# Mutating a minibinder against an NAD(P)H oxidoreductase

The target was an NAD(P)H oxidoreductase from Marinilabiliales.

Target sequence: MVDGLADMEGITFHDLYEEYPDFNIDVKREQELLSQHDVIIFQFPLFWYSTPAILKEWQDHVYEHGWAFGSKGVALKDKLFMCSITTGAPREAYKAGGFHNHTLPQLISPLQQSARLCKMISIPPFVVHGSHSIEENEVREHKKELMKLCDQFKNDRFDLEKAMSFEYMNDYLNEKG

Starting binder: MIKIIMAGLNFFLEDGDKIVLSSYPIKKDGKTYFVYYVIDKNGKKYYYIRDKDKKLVEIIEIR

Computed backbone of the complex, before any changes:
């Protein structure tokens, strides 16, 4: 792992593959960790129109009946949920008629619906499209955008109704759209 | 107050003038390695390959 992690207070960076390279998820440990946070962000590169395998393994075990969902499963209730995703191909490829023929919100709808089943508040994704051709200054601009969005979550200036009107949270901070 | 967790395969992590754009595991000869797709301040892109103990074992420059 490279140095210079955690650029912002109040954010826990939890790399699942580094923690569980053998896919032996410590469910109670993960559940305790989630309980300590108010905003859950799944951050991942898009693999085969979906998550990396470790995220699915984690979700299958950590979202336990009677803890995360079901009549007594309220541990995640009212937490905010967002995906933060990178794609190799540009945004133009991820739309109806584009090469991949689907938008990112369409592709991640199972993740969003699972969050809602767990009584979380799911908002549109933050997506960095086109990582294969992106310039270094653009990467840093996207990082700044994500950090500003997280700051809004932290200081109660976040406008959920406004957020739900966007296809991508990337546009939430940009009033010009 | 409000605490945020970013769970998954993190990106936007920095090491000096380099920033991670994505990461993913690979298997080679039955062993797992971690590949980090990285861009430096000059726009050069690389794959940094680390073993399970996070030791850097290879750097591949992307043409």
């Amino acid at each position: 792992m490279v140095d210079g992690l955690a650029d912002m207070e109040g954010i826990t960076f939890h790399d699942l593959y580094e923690e569980y390279p053998d896919f032996n998820i410590d469910v109670k440990r993960e559940q305790e960790l989630l309980s300590q946070h108010d905003v859950i962000i799944f951050q991942f590169p898009l693999f085969w129109y979906s998550t990396p395998a470790i995220l699915k393994e984690w979700q299958d075990h950590v979202y336990e009946h009677g803890w995360a969902f079901g009549s007594k499963g309220v541990a995640l209730k009212d937490k905010l949920f967002m995906c933060s995703i990178t794609t190799g191909a540009p945004r133009e490829a991820y739309k109806a008629g584009g090469f991949h023929n689907h938008t990112l919100p369409q592709l991640i709808s199972p993740l969003q619906q699972s969050a809602r089943l767990c009584k979380m508040i799911s908002i549109p994704p933050f997506v960095v499209h086109g990582s294969h051709s992106i310039e270094e200054n653009e990467v840093r601009e996207h990082k700044k955008e994500l950090m500003k969005l997280c700051d809004q979550f932290k200081n109660d200036r976040f406008d959920l109704e406004k957020a739900m009107s966007f296809e991508y949270m990337n546009d939430y901070l940009n009033e010009k759209g | 107050m409000i605490k945020i967790i970013m769970a998954g395969l993190n990106f936007f992590l920095e090491d000096g003038d380099k920033i991670v754009l994505s990461s993913y595991p690979i298997k080679k000869d039955g062993k797992t390695y971690f590949v980090y797709y990285v861009i430096d301040k000059n726009g050069k892109k690389y794959y940094y390959i680390r073993d399970k103990d996070k030791k850097l074992v290879e750097i591949i420059e992307i043409r």

Every structure and outcome described here was computed, and none was measured.

## 1. Positions 2 and 25

The binder received arginine in place of Ile2, a loop residue against target Asp38 and Lys154, and isoleucine in place of Pro25, which touched target Tyr17. The pair was predicted to be helpful and became the reference. Arg2 added a salt bridge to target Asp156 and a backbone hydrogen bond to Lys154, while Ile25 stayed on target Tyr17. Charge pairing plausibly contributed, though neither mutation was tested alone.

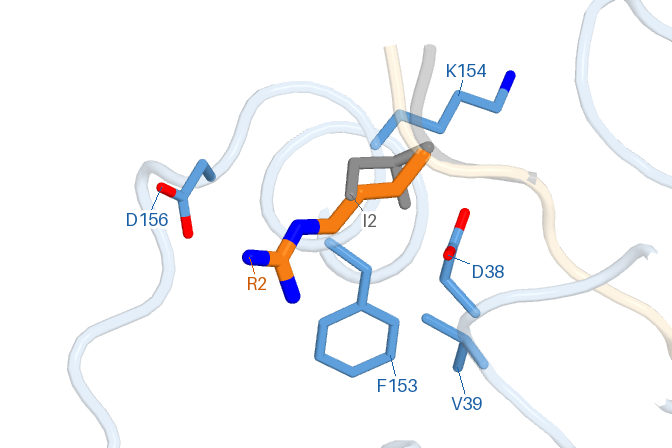
Arginine in place of Ile2 near target Asp38, Lys154 and Asp156, with the old side chain gray, the new one orange and target residues blue. The close-ups each come from a single predicted structure, whose polar contacts are dashed; the text goes by what most predictions agree on, which may be fewer bonds.

## 2. Positions 11 and 23

Leucine went in place of both Phe11, which packed on target Gln43 and Ser84 through Thr86, and Ser23, which grazed target Pro45 and Phe47. This variant was inferior by the score. Leu11 reached target Phe44 and Pro45, and Leu23 met Ser131, but the binder's loop lost hydrogen bonds to target His14, Asp15 and Gln43. Either mutation could have unsettled it.

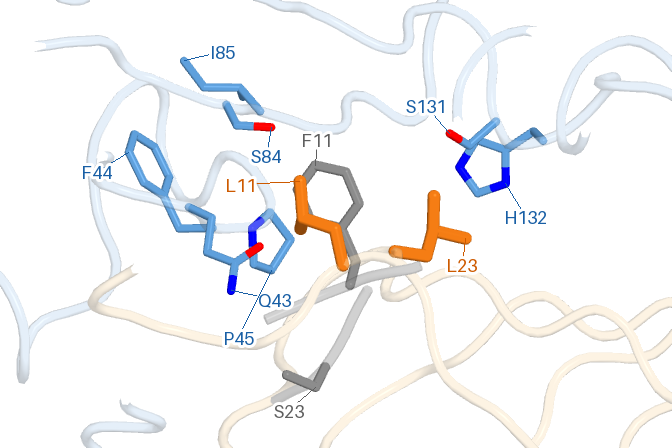
Leucine in place of Phe11 and Ser23, with target Gln43, Phe44, Pro45 and Ser131.

## 3. Positions 8 and 15

This variant had leucine in place of Gly8, whose backbone bonded to target His14 and Leu16, and alanine in place of Asp15, which had no steady contact. The combination was predicted to be very harmful. Leu8 pushed in among target Leu16, Phe44 and Leu55 and lost the Leu16 backbone bond, while Ala15 touched target Val2. The turn probably had little room for a side chain.

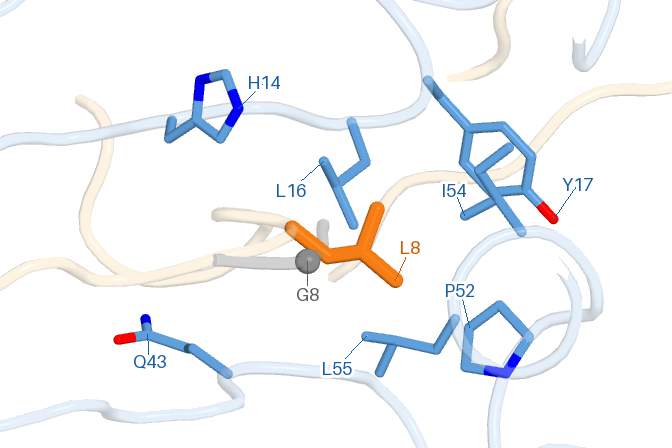
Leucine in place of Gly8, with target His14, Leu16, Pro52 and Leu55.

## 4. Positions 1, 6 and 11

Glutamate went in place of Met1, beside target Lys154; phenylalanine in place of Met6, a strand residue on target Phe13, Ile41 and Leu146; and leucine in place of Phe11, on target Gln43 and Thr86. The set was predicted to be harmless, and the reference stood. Phe6 extended to target Ile11 and Cys150, but Glu1 made little contact and binder Asn10 lost hydrogen bonds. Gains and losses may have cancelled.

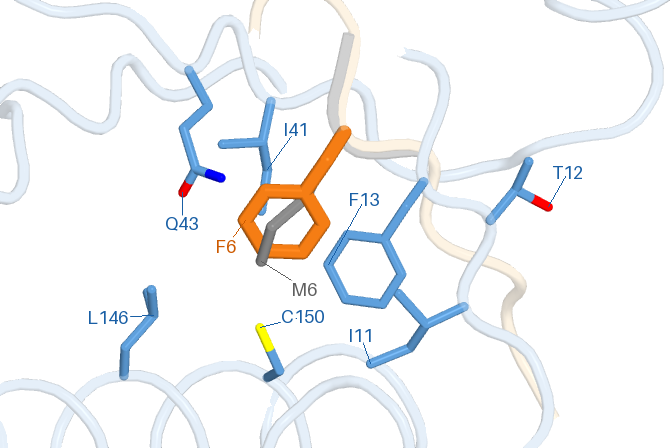
Phenylalanine in place of Met6, with target Ile11, Phe13, Ile41, Leu146 and Cys150.

## 5. Positions 11, 50 and 63

Leucine in place of Phe11, against target Gln43 and Ser84 through Thr86, came with asparagine in place of Arg50 and glutamine in place of Arg63, both without steady contacts. The variant was level by the score and was not kept. Leu11 traded target Ser84 and Ile85 for Phe44 and Pro45, and the other new residues stayed clear. Leucine thus looked tolerable, casting suspicion on Leu23 in variant 2.

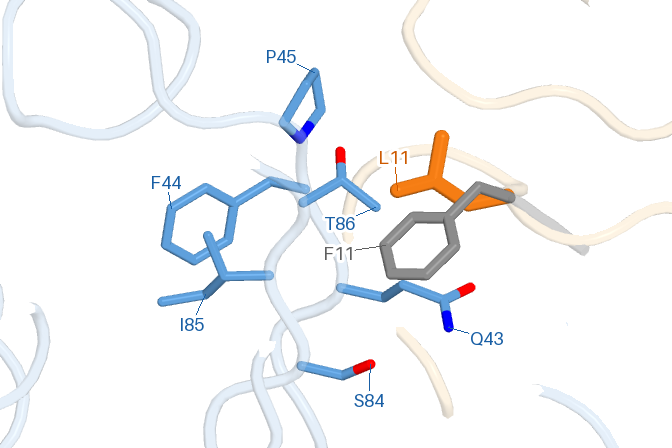
Leucine in place of Phe11, with target Gln43, Phe44, Pro45 and Thr86.

## 6. Positions 1, 11 and 43

The mutations were glutamate in place of Met1, on target Lys154; leucine in place of Phe11, on target Gln43 and Thr86; and asparagine in place of Gly43, which brushed target Glu136. Superior by the score, this variant became the reference. Glu1 stayed on target Lys154 and Leu11 repacked as before. Asn43 lay against target Glu135 and hydrogen-bonded to the Glu136 backbone. It was the likeliest contributor, since the other mutations had appeared in neutral variants.

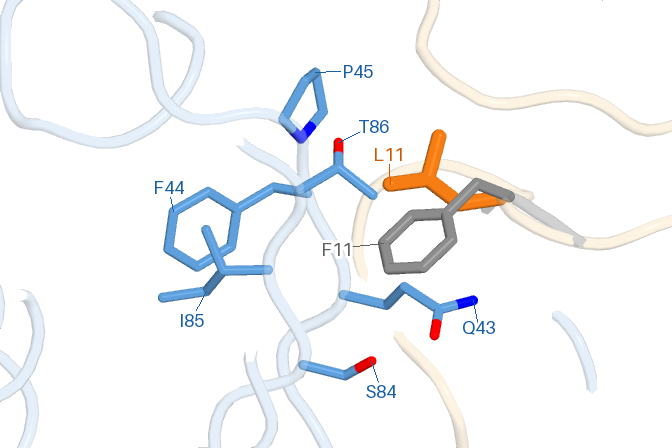
Leucine in place of Phe11, with target Gln43 through Pro45 and Ser84 through Thr86.

## 7. Positions 2, 10 and 25

Isoleucine went in place of Arg2, the partner of target Asp156; leucine in place of Asn10, whose backbone bonded to target Asp15; and tyrosine in place of Ile25, on target Tyr17 and Pro21. Together they were predicted to be harmful. Leu10 spread over target Phe13 through Asp15, and Tyr25 reached Phe23. This packing apparently did not repay the lost salt bridge and backbone bonds at binder positions 2 and 10.

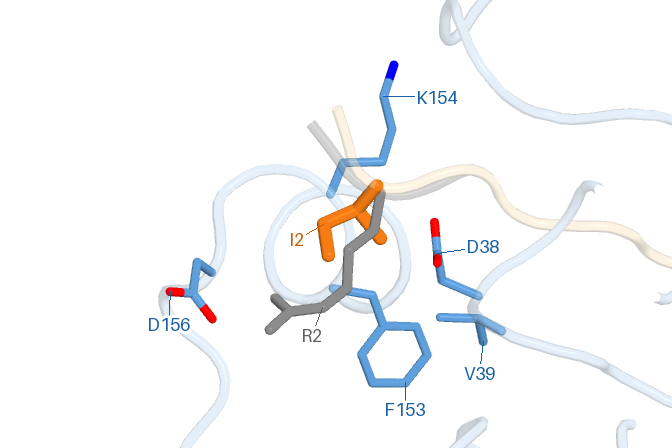
Isoleucine in place of Arg2, with target Asp38, Phe153, Lys154 and Asp156.

## 8. Positions 7, 25 and 45

Here tyrosine stood in place of Ala7, backbone-paired with target Ile41 and Gln43; valine in place of Ile25, on target Tyr17 and Pro21; and asparagine in place of Lys45, bonded to the backbone of target Ser131 and His132. The variant was far inferior by the score. Tyr7 wedged among target Leu16, Leu34, Phe42 and Trp58, Val25 kept only Tyr17, and Asn45 lost steady contact. Crowding and the shortened reach of residue 45 were both plausible causes.

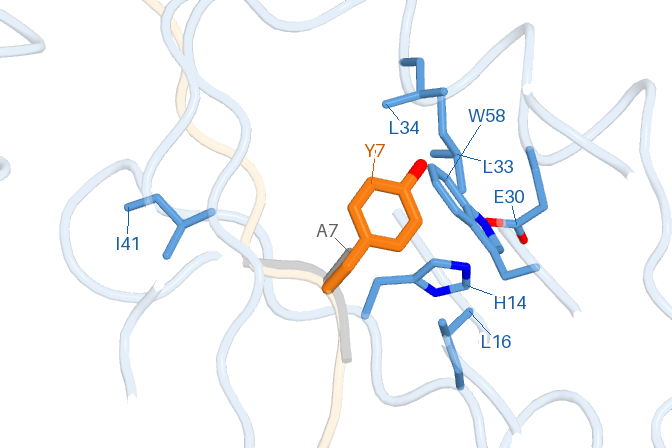
Tyrosine in place of Ala7, with target His14, Leu16, Leu34 and Trp58.

## 9. Positions 2, 34 and 54

Tyrosine went in place of Arg2, salt-bridged to target Asp156; aspartate in place of Phe34, on target Tyr17, Glu18 and Pro21; and glutamate in place of Lys54, salt-bridged to target Glu18. The set was predicted to be severely harmful. The binder could not be placed reliably, so no new contacts could be read. Removing salt bridges while putting acids beside target Glu18 may have been responsible.

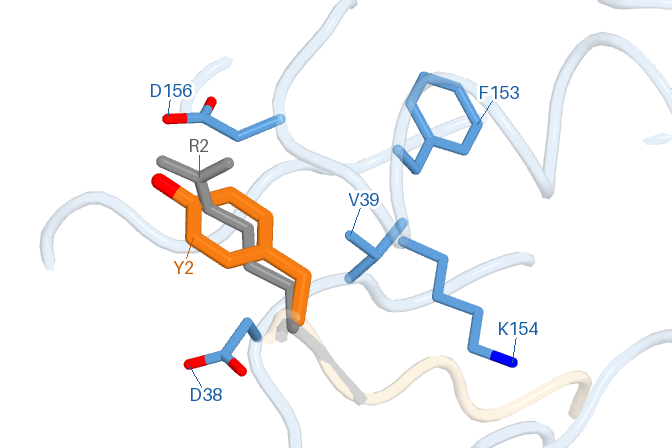
Tyrosine in place of Arg2, with target Asp38, Lys154 and Asp156.

## 10. Positions 1, 9 and 37

The binder took isoleucine in place of Glu1, on target Lys154; glutamine in place of Leu9, on target Tyr17, Pro45 and Pro52; and histidine in place of Tyr37, hydrogen-bonded to target His132. These were predicted to be harmless but were not adopted. Ile1 and Gln9 kept their predecessors' contacts, whereas His37 disengaged. Binder Lys52 gained a salt bridge to target Asp22, perhaps compensating.

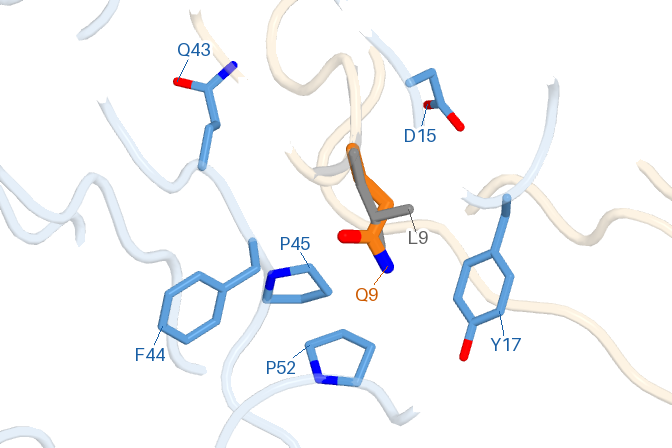
Glutamine in place of Leu9, with target Tyr17, Gln43, Pro45 and Pro52.

## 11. Positions 6 and 12

Phenylalanine in place of Met6, on target Ile11, Phe13, Ile41 and Leu146, accompanied tryptophan in place of Phe12, nestled among target Gln43, Thr86, Val128, Val139, Lys143 and Leu146. By the score, the variant was inferior. Phe6 again reached target Cys150, but Trp12 lost Gln43 and Leu146. The larger indole probably fitted this pocket less well.

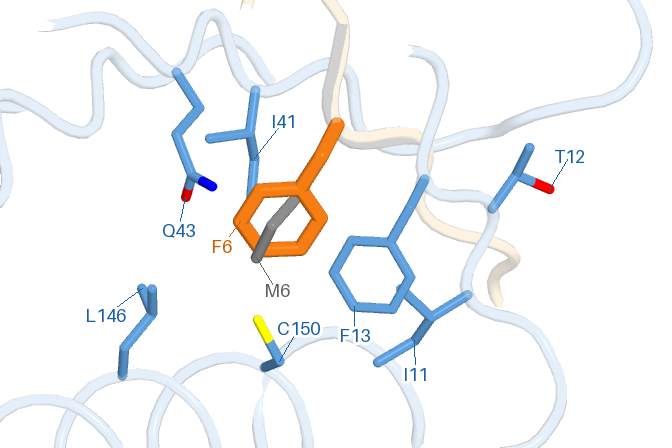
Phenylalanine in place of Met6, with target Phe13, Ile41, Gln43 and Cys150.

## 12. Positions 12 and 23

Tryptophan in place of Phe12, in the pocket by target Val128 and Leu146, was paired with leucine in place of Ser23, near target Pro45 and Phe47. The pair was predicted to be strongly harmful. Trp12 shifted toward target His142 and lost its backbone bond to Lys143, while Leu23 met target Ser131. Binder Glu14 also lost its salt bridge to target Arg140, suggesting that the added bulk displaced the strand.

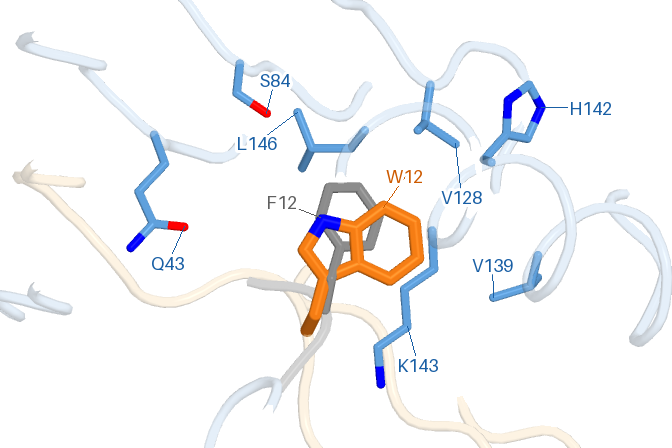
Tryptophan in place of Phe12, with target Val128, Val139, His142, Lys143 and Leu146.

## 13. Positions 2, 11 and 25

Starting residues returned: isoleucine in place of Arg2, paired with target Asp156; phenylalanine in place of Leu11, on target Gln43 through Pro45; and proline in place of Ile25, on target Tyr17 and Pro21. The result was inferior by the score. The salt bridge went, Phe11 lacked the backbone bond to target Gln43, and Pro25 kept only target Tyr17. This agreed with variant 1 without separating positions 2 and 25.

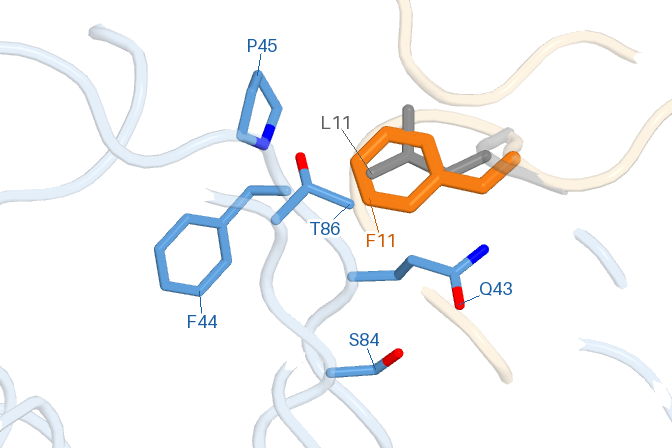
Phenylalanine in place of Leu11, with target Gln43, Phe44, Pro45 and Thr86.

## 14. Positions 6, 13 and 52

Phenylalanine went in place of Met6, on target Ile11, Phe13, Ile41 and Leu146; lysine in place of Leu13, on target Val2 and Phe13; and tyrosine in place of Lys52, which had no steady partner. The combination was predicted to be helpful and became the reference. Phe6 added target Gln43 and Cys150, Lys13 kept target Val2, and Tyr52 packed on target Pro21 and hydrogen-bonded to Asp22. Because Phe6 had not accompanied a gain before, Tyr52 was an attractive but unproven explanation.

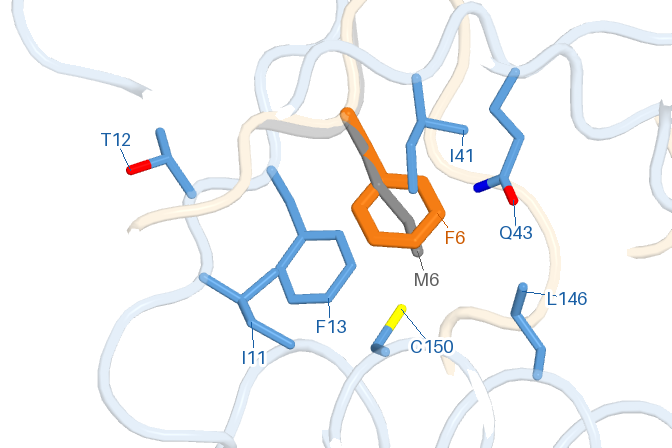
Phenylalanine in place of Met6, with target Ile11, Gln43, Leu146 and Cys150.

## 15. Positions 4 and 22

This variant carried methionine in place of Ile4, a strand residue among target Ile11, Val39, Ile41, Cys150, Phe153 and Lys154, and alanine in place of Ser22, on target Pro45. It was about equal by the score, leaving the reference unchanged. Met4 kept all that packing except target Ile41, and Ala22 still touched target Pro45. Similar size probably made both acceptable.

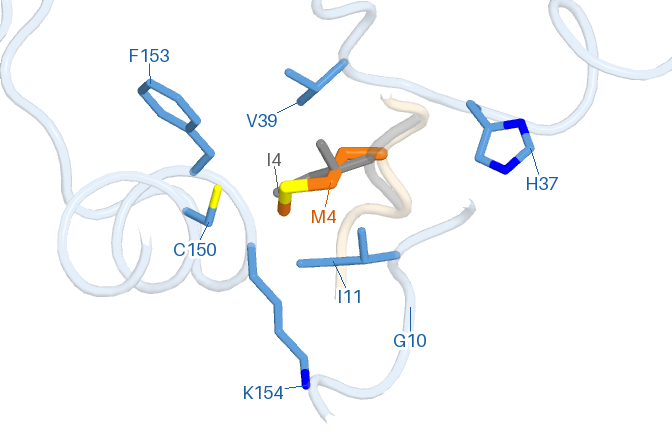
Methionine in place of Ile4, with target Ile11, Val39, Cys150 and Phe153.

## 16. Positions 12 and 23

On the newer reference, tryptophan again went in place of Phe12, by target Val128 and Leu146, and leucine in place of Ser23, near target Pro45 and Phe47. The variant was far inferior by the score. Trp12 held only target Thr86, Val128 and Val139, and Leu23 made just glancing contact. Binder Leu11 and Leu21 lost backbone bonds to the target, again suggesting excess bulk.

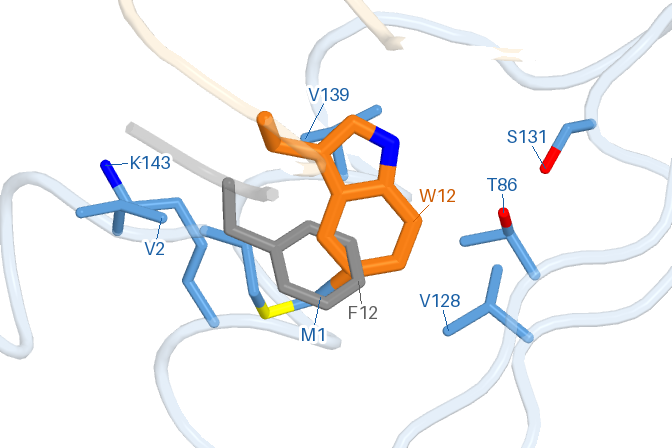
Tryptophan in place of Phe12, with target Thr86, Val128, Val139 and Lys143.

## 17. Positions 4 and 21

Valine went in place of Ile4, which reached target Ile11, Cys150 and Phe153, and phenylalanine in place of Leu21, on target Ser131 and Val139. The pair was predicted to be harmful and was dropped. Val4 kept its backbone pairing but packed only on target Val39 and Ile41, while Phe21 matched the leucine's contacts. Valine probably underfilled the hydrophobic pocket.

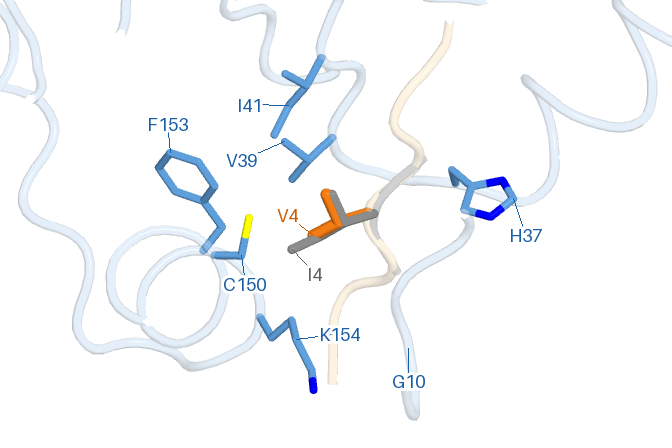
Valine in place of Ile4, with target Val39, Ile41, Cys150 and Phe153.

## What the predictions favored

The best design was variant 14, which also carried the mutations of variants 1 and 6. It was far superior to the start by the score, with a confidently modelled interface.

Final binder: ERKIIFAGLNLFKEDGDKIVLSSYIIKKDGKTYFVYYVIDKNNKKYYYIRDYDKKLVEIIEIR

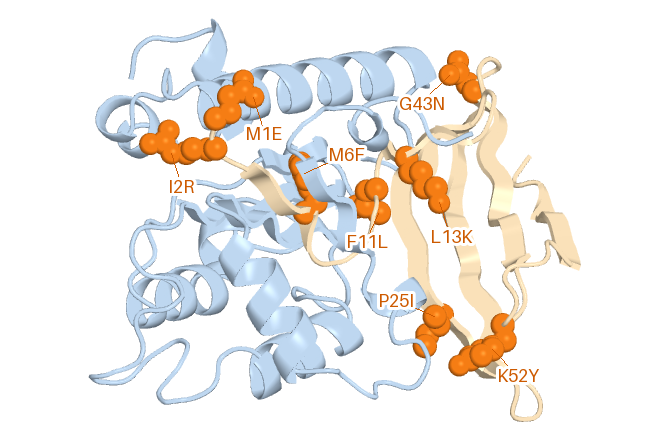
The final complex, with the target pale blue, the binder pale orange and side chains differing from the start as orange spheres.

The predictions favored a binder strand, residues 3 to 7, paired between the target strands around Thr12 and Ile41. Its core suited isoleucine or methionine at binder position 4, phenylalanine or methionine at 6, and small residues at 7 and 8. Beyond it, leucine or phenylalanine served at 11, and phenylalanine at 12 filled the pocket by target Val128, Val139 and Leu146.

At the rim, the favored designs had complementary polar groups: Arg2 for target Asp156, Glu14 for target Arg140 and Lys143, Asn43 and Lys45 for the target backbone from Ser131 to Glu136, and Tyr52 for target Asp22. Binder Ile25 covered target Tyr17.

With the caveat that mutations always came in groups, the predictions argued against bulk at binder positions 7, 8 and 23, tryptophan at 12, valine at 4, and acidic side chains facing target Glu18.